# Side-chain preferences of an antibody Fv against a MoaD/ThiS family protein

A helical lysine, met by two acidic side chains of the starting antibody Fv, distinguished the site on the target, a MoaD/ThiS family protein from Chloroflexota.

Target sequence: MATVYIPTLLRHLTDGIDQIQISGQNIGQVIDGLDSRYPGFKKRLIDGDEIHAEIAVIIDQEVVDRDLLEVVHQDSDVHFVPSVSGGSAKNQESFRVNPLT

Starting Fv: VH: EVQLQQFGAELVKPGASVKISCKASGYDFTKYYMDWVKQSHGKSLEWIGDIDSNSGRAVYNQKFKGKATLTVDKSSSTAYMELRSLTSEDTAIYYCAREKLMYLPHWGQGTSVTVSS VL: DIVMTQSPSSLSVSAGEKVTMSCKSSQSLPRDFNGNIPLAWYQQKPGQPPKLLISGASKRESGVPDRFTGSGSGTDFTLTISSVQAEDLAVYYCQNAGSRIITFGAGTKLELK

Predicted complex (target, then binder):
Amino acid sequence: MATVYIPTLLRHLTDGIDQIQISGQNIGQVIDGLDSRYPGFKKRLIDGDEIHAEIAVIIDQEVVDRDLLEVVHQDSDVHFVPSVSGGSAKNQESFRVNPLT
Amino acid sequence: EVQLQQFGAELVKPGASVKISCKASGYDFTKYYMDWVKQSHGKSLEWIGDIDSNSGRAVYNQKFKGKATLTVDKSSSTAYMELRSLTSEDTAIYYCAREKLMYLPHWGQGTSVTVSS
Amino acid sequence: DIVMTQSPSSLSVSAGEKVTMSCKSSQSLPRDFNGNIPLAWYQQKPGQPPKLLISGASKRESGVPDRFTGSGSGTDFTLTISSVQAEDLAVYYCQNAGSRIITFGAGTKLELK
């Protein structure tokens, strides 16, 4: 199962829980699992067929495309954070996860 | 262009049920939530709930649990709301609206439901 | 649930005048990923569905005239029309877009003298 780290700004949807174990083979399935458990979560992350342009998706400390088919492995760490450029962050050299998210 | 087609009026008797439709066009129906909003004559807007057009999973305002049931038919790009056990307090205009980030940028013209004997 | 309180309930002004209407939330709305406050304003003209005017507290939607300005922070929000025109006759609603469910204010009715 992947560990999803809930950003501070969405923790009101998870009743304050900051880490959730979710099964899924890609980011779209992980988000659907989150939404099944915490209704309203998916609409904050997805705009049509992709993750919102204002969100960066980080899987195992790598920024990935906002494509819902991005692969999630067993025991992956998944983060959703504000995008620094408002677009793809795939070519960023490095980043640090905000521990308060 | 996003369009949400609703029929204009339904006249129903107390205690009956009514099922109203919202036919979507101009976008991929399965990629967006559909919301339903009640407006009694001269009154505020009340959010009834929304439905994920892909999964069929609905979330309801607690006030409308047991009153409203939201469904979708993906093959016809149509959302439905059924109101049961109708009373005069259910007389209102009912809008469908396509959601984006909890905002409602696209609205149907509304279906006027009148409950009278 | 977050209660949205609008004031005044109605306004009567002459064309060309500036109007300001208030919307207050019962608690702070959590910011979105852009740092914007998830607060919307809608215009509803007689016989029409509501029309989204402002999202993110201050972001005008496409086609909305620049005389409409949304502002505010914390729990206090305003919609300002810098020079009211005849076509602005409507009821204006604010909306919480930041909680699990959607809630609306009771509306402010704008009338022209």

This lysine, Lys43, lay between Lys42 and Arg44. The site also included several acidic residues and a hydrophobic patch around Pro7, Leu9, Leu10, Ile55 and Pro82. Target residues appear without a prefix, while H: and L: mark the binder's heavy and light chains, each numbered sequentially. All structures and outcomes came from computation, and none was measured in an experiment.

## 1. H:Y32F, H:Y33N, L:S99N and L:R100K

In the starting Fv, the initial working design, H:Tyr32 rested on Gly48 and H:Tyr33 on Lys43, while the L:Ser99 backbone hydrogen-bonded to Arg44. L:Arg100 bonded to the backbones of His12 and Leu13 and paired with Asp15.

The mutant was far inferior by the score. It could not be placed reliably on the target, so no contacts were available to explain the loss.

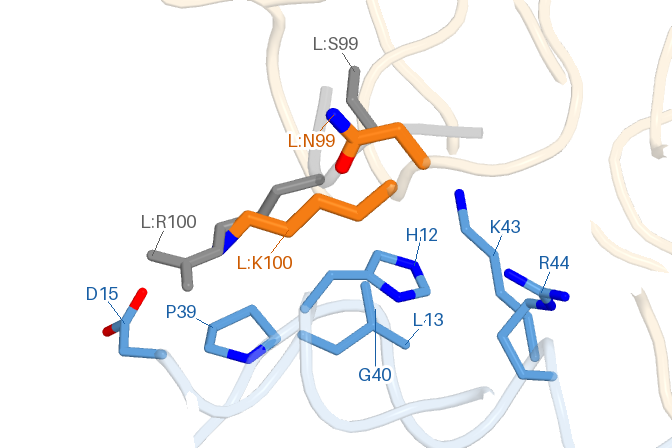
L:R100K and L:S99N near His12, Asp15 and Arg44, with old side chains in gray, new ones in orange and target residues in blue. These views use one predicted model apiece and draw its polar contacts as dashes; the description keeps to bonds found in a majority of the models.

## 2. H:Y32F, H:D50S, H:R57T and L:D32H

H:Asp50 formed a salt bridge with Lys43, as did H:Arg57 with Asp35. H:Tyr32 met Gly48, and L:Asp32 grazed Leu9.

Predicted binding was much weaker, and the mutant's placement was uncertain. Removing two charge pairs was a plausible cause, although neither swap was isolated.

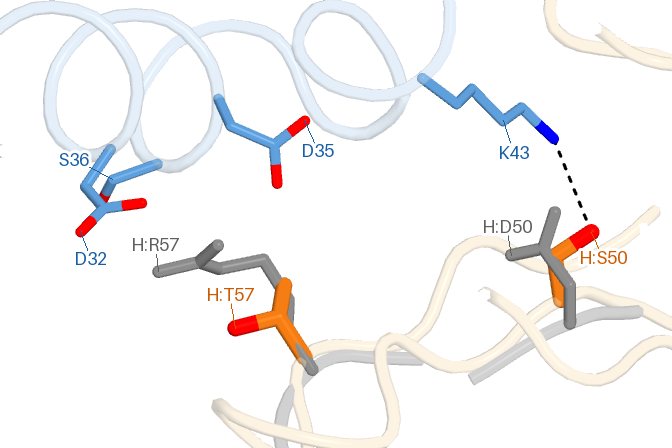
H:R57T and H:D50S with Asp35, Ser36 and Lys43.

## 3. L:A97Q and L:R100Q

Glutamine replaced both L:Ala97, which brushed Arg44, and L:Arg100, which engaged His12, Leu13 and Asp15.

The modelled interaction was essentially unchanged, and the starting Fv was retained. L:Gln100 lay against Leu13 and hydrogen-bonded to the Pro39 backbone, suggesting that the Asp15 salt bridge was dispensable.

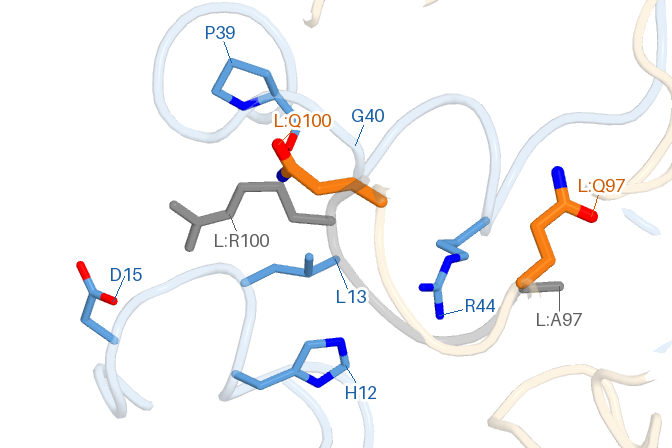
L:R100Q and L:A97Q with Leu13, Asp15, Pro39 and Arg44.

## 4. H:Y33F, H:R57G, L:F33T and L:R100H

L:Phe33, in the first light-chain loop, covered the hydrophobic patch. H:Tyr33 contacted Lys43, while H:Arg57 and L:Arg100 paired with Asp35 and Asp15, respectively.

By the score this mutant was greatly inferior, and no dependable complex emerged. Small, polar threonine may have suited the patch poorly, but the other swaps could equally have contributed.

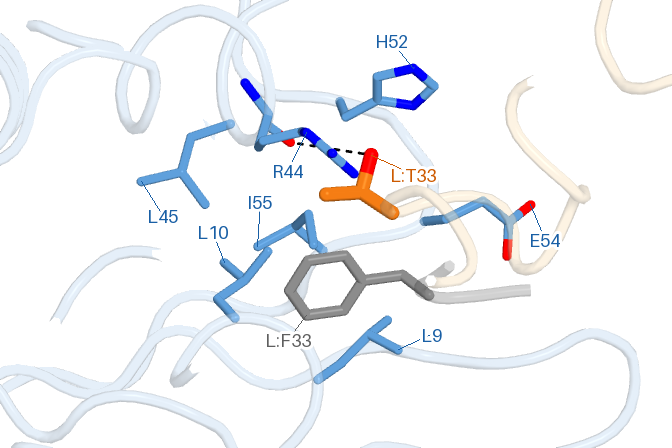
L:F33T among Leu9, Leu10, Leu45 and Ile55.

## 5. H:K100S, L:F33M and L:R100Y

H:Lys100, in the third heavy-chain loop, formed a salt bridge with Asp47. It was exchanged along with L:Phe33 on the patch and L:Arg100 beside Leu13.

The modelled interaction became far weaker, with no trustworthy geometry. Since methionine preserved hydrophobic character, the missing charge opposite Asp47 was one possible explanation.

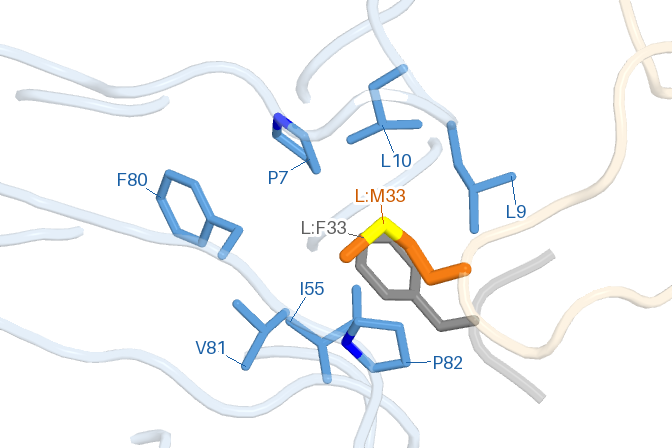
L:F33M with Pro7, Leu10, Ile55 and Phe80.

## 6. H:S55N, L:N34T, L:N36R and L:G98Q

L:Asn34 hydrogen-bonded to Glu54, and the L:Gly98 backbone to His12 and Arg44. Neither H:Ser55 nor L:Asn36 had a persistent partner.

Predicted binding was stronger, and this mutant became the working design. L:Thr34 lost the hydrogen bond but nestled against His52, Glu54 and Ile55, while L:Gln98 kept the backbone bond to Arg44. H:Asn55 and L:Arg36 made no lasting contact, and elsewhere H:Tyr33 gained a hydrogen bond to Asp35. Broader packing by the branched threonine may have helped, though the gain belonged to the swaps jointly.

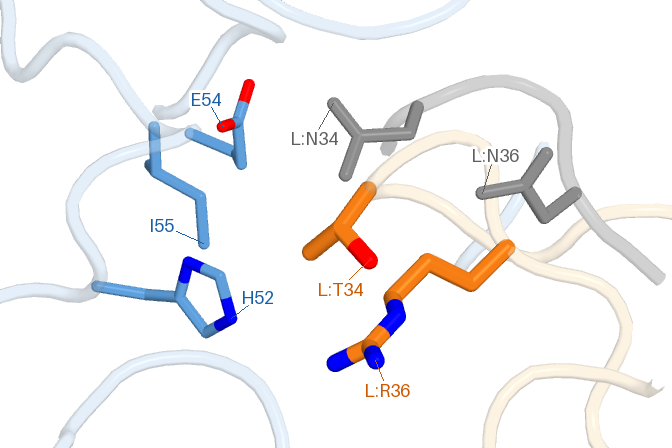
L:N34T and L:N36R with His52, Glu54 and Ile55.

## 7. L:F33V and L:R100L

In the new working design, L:Phe33 spanned the patch and L:Arg100 lay against the similarly charged Lys43.

The score showed no real difference, and neither swap was kept. L:Val33 reached only Leu10 and Ile55, L:Leu100 met Pro39, and L:Arg36 gained a salt bridge with Glu54. More favorable electrostatics may have offset the reduced coverage of the patch.

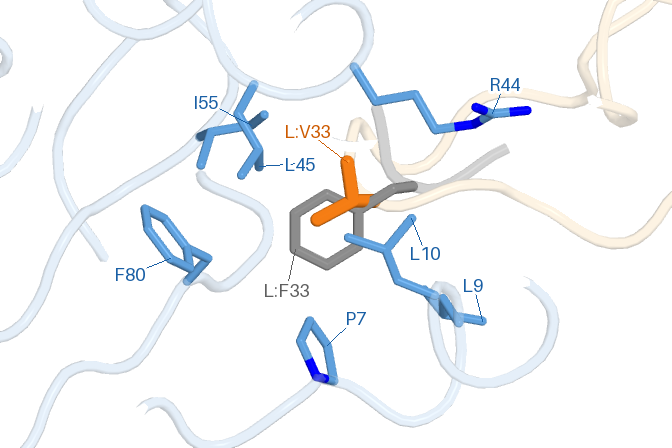
L:F33V with Pro7, Leu10, Ile55 and Phe80.

## 8. H:R57T, L:T34Y and L:S99E

H:Arg57 hydrogen-bonded to Ser36, L:Thr34 contacted His52, Glu54 and Ile55, and L:Ser99 skimmed Arg44.

The modelled interaction weakened. H:Thr57 lost touch with the target, and L:Tyr34 kept Ile55 but traded His52 and Glu54 for a bond to the Arg44 backbone. These losses probably outweighed the additions, which included a backbone bond from L:Glu99 to Arg44.

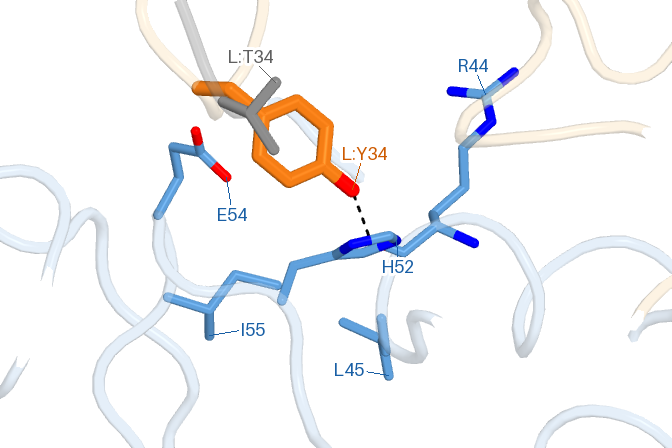
L:T34Y with Arg44, His52, Glu54 and Ile55.

## 9. H:M102L and L:F33L

Leucine replaced H:Met102, which lay along Lys43 and Arg44, and L:Phe33 on the patch.

The mutant proved superior by the score and was carried forward. H:Leu102 kept both partners, while L:Leu33 held Pro7, Ile55 and Phe80 through Pro82 but released Leu9 and Leu10. The target's Asp32 gained a hydrogen bond from H:Asn55 and a salt bridge from H:Arg57, so the benefit may have come partly from a resettling of the interface.

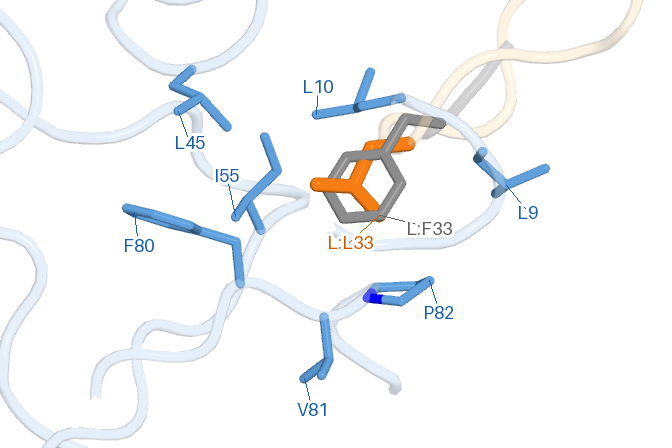
L:F33L with Leu10, Ile55, Phe80 and Pro82.

## 10. H:L102I, L:T34D and L:S99T

H:Leu102 touched Lys43 and Arg44, L:Thr34 touched His52 and Ile55, and the L:Ser99 backbone bonded to Arg44.

Predicted binding stayed about level, leaving the working design in place. H:Ile102 preserved the packing. L:Asp34 hydrogen-bonded to His52 but left Ile55 and brought its negative charge near Glu54, effects that perhaps cancelled.

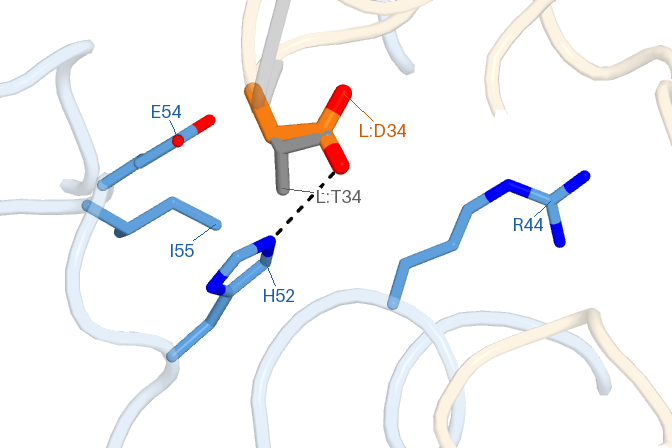
L:T34D with His52, Glu54 and Ile55.

## 11. H:Y33F, H:D50Y and L:L33A

H:Tyr33 hydrogen-bonded to Asp35 and leaned on Lys42 and Lys43. H:Asp50 paired with Lys43, and L:Leu33 occupied the patch.

Much weaker predicted binding followed, without a credible arrangement of the complex. The swaps removed a hydroxyl, a negative charge and most of a hydrophobic side chain, probably undermining both regions of the site together.

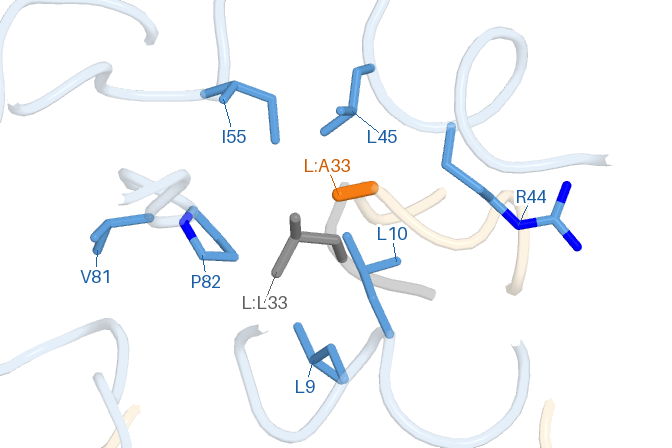
L:L33A with Leu9, Leu10, Ile55 and Pro82.

## 12. H:Y103A, L:P30I and L:R100P

H:Tyr103 and L:Pro30 had no consistent target contact, and L:Arg100 by now rested only on Pro39.

The modelled interaction grew much stronger, and all three swaps entered the working design. L:Pro100 stayed on Pro39, L:Ile30 grazed Leu9 and His12, and H:Ala103 remained unengaged. L:Leu33 regained Leu9 and Leu10, although the bonds to the target's Asp32 disappeared. These modest changes did not explain so large a gain, which may have reflected altered loop shape or rigidity.

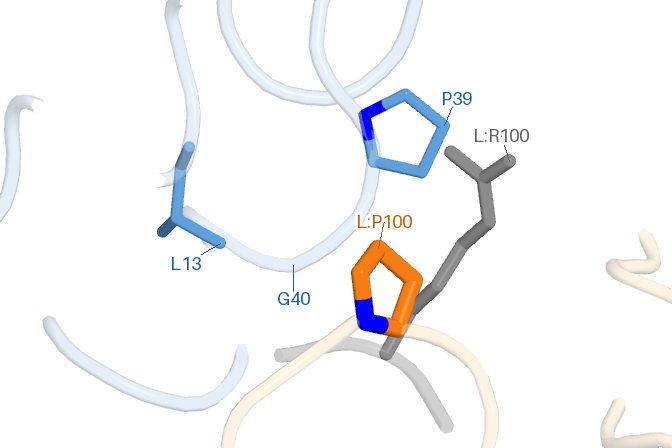
L:R100P with Leu13, Pro39 and Gly40.

## 13. H:Y33D, L:L33V, L:P38Y and L:P100L

H:Tyr33 lay on Lys43, L:Leu33 on the patch and L:Pro100 on Pro39, while L:Pro38 just reached Arg44.

This mutant was far inferior by the score, even though H:Asp33 formed a salt bridge with Lys43. L:Val33 remained on the patch, L:Tyr38 pressed against Arg44, and L:Leu100 shifted to Leu13 and Gly40. Because L:Val33 and L:Leu100 had been tolerated in mutant 7, the likelier causes were the loss of H:Tyr33 or of either proline.

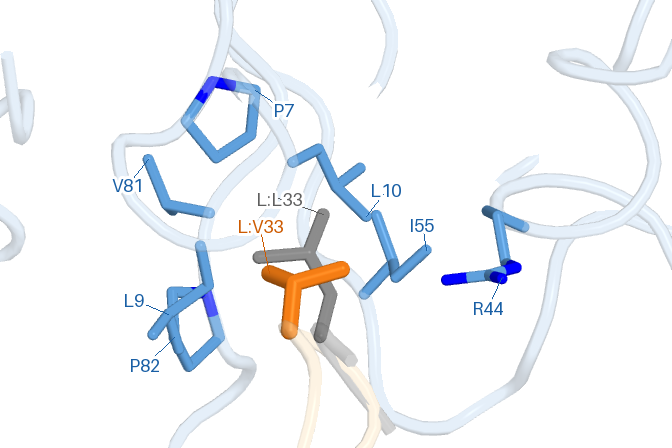
L:L33V with Pro7, Leu10, Ile55 and Val81.

## 14. H:K100R, H:L101K and L:S99G

H:Lys100 paired with Asp47, H:Leu101 lightly touched Asp47 and His52, and L:Ser99 had no stable partner.

Predicted binding strengthened, and the mutant was adopted. H:Arg100 kept the salt bridge, H:Lys101 and L:Gly99 made only glancing contacts, and L:Asp32 settled against Arg44. Added positive charge near Asp47 may have helped, but the contacts singled out no swap.

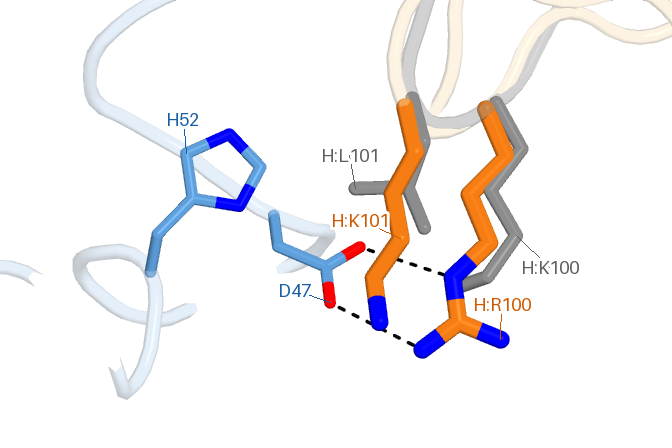
H:L101K and H:K100R with Asp47 and His52.

## 15. H:K31S, H:N54S and H:R100H

H:Lys31 lay over Gly48 and Asp49, H:Asn54 lacked a regular contact, and H:Arg100 paired with Asp47.

The modelled interaction scarcely changed, and the swaps were not retained. H:Ser31 kept only Gly48, while H:Ser54 hydrogen-bonded to Lys42 and H:His100 to Asp47. These bonds may have compensated for the lost salt bridge.

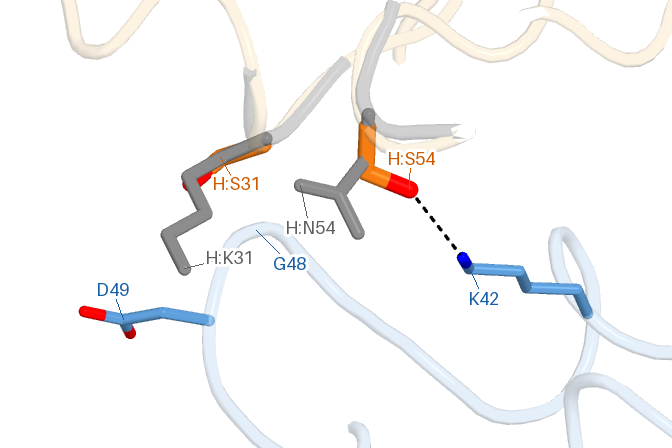
H:K31S and H:N54S with Lys42, Gly48 and Asp49.

## The resulting design and the target's preferences

Mutant 14, which inherited the swaps of mutants 6, 9 and 12, was the best overall and was far superior to the starting Fv by the score.

Final Fv: VH: EVQLQQFGAELVKPGASVKISCKASGYDFTKYYMDWVKQSHGKSLEWIGDIDSNNGRAVYNQKFKGKATLTVDKSSSTAYMELRSLTSEDTAIYYCARERKLALPHWGQGTSVTVSS VL: DIVMTQSPSSLSVSAGEKVTMSCKSSQSLIRDLTGRIPLAWYQQKPGQPPKLLISGASKRESGVPDRFTGSGSGTDFTLTISSVQAEDLAVYYCQNAQGPIITFGAGTKLELK

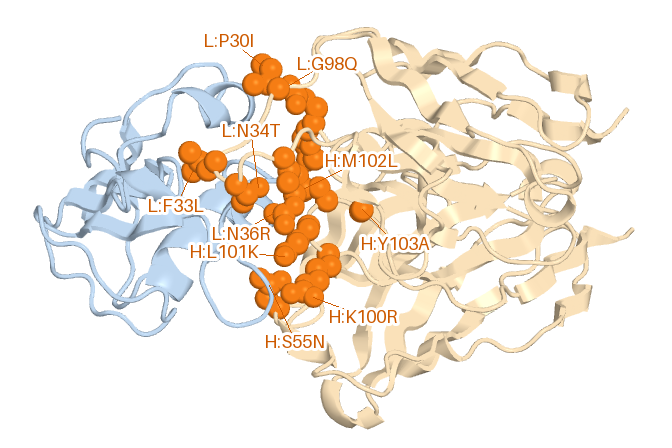
The whole final complex, with the target in pale blue, the binder in pale orange and side chains differing from the start as orange spheres.

The predictions favored complementary charges around the target's basic helix, although swaps always came in groups and individual preferences remained inferences. H:Asp50 and H:Glu99 paired with Lys43, H:Asp52 with Lys42, and L:Asp32 with Arg44. H:Tyr33 and the aliphatic H:Leu102 lay along these long side chains. On the acidic flanks, H:Arg57 met Asp35, L:Arg36 met Glu54, and Asp47 was suited by a cation or hydrogen-bond donor at H:100.

On the hydrophobic patch, the predictions favored a nonpolar residue at L:33, with leucine in the best designs. Compact threonine suited L:34, and the largest gain included proline at L:100, against Pro39. Every mutant that replaced H:Tyr32, H:Tyr33, H:Asp50 or H:Arg57 had weaker predicted binding, as did those with alanine, threonine or methionine at L:33 or tyrosine at L:34, making these the first changes to avoid.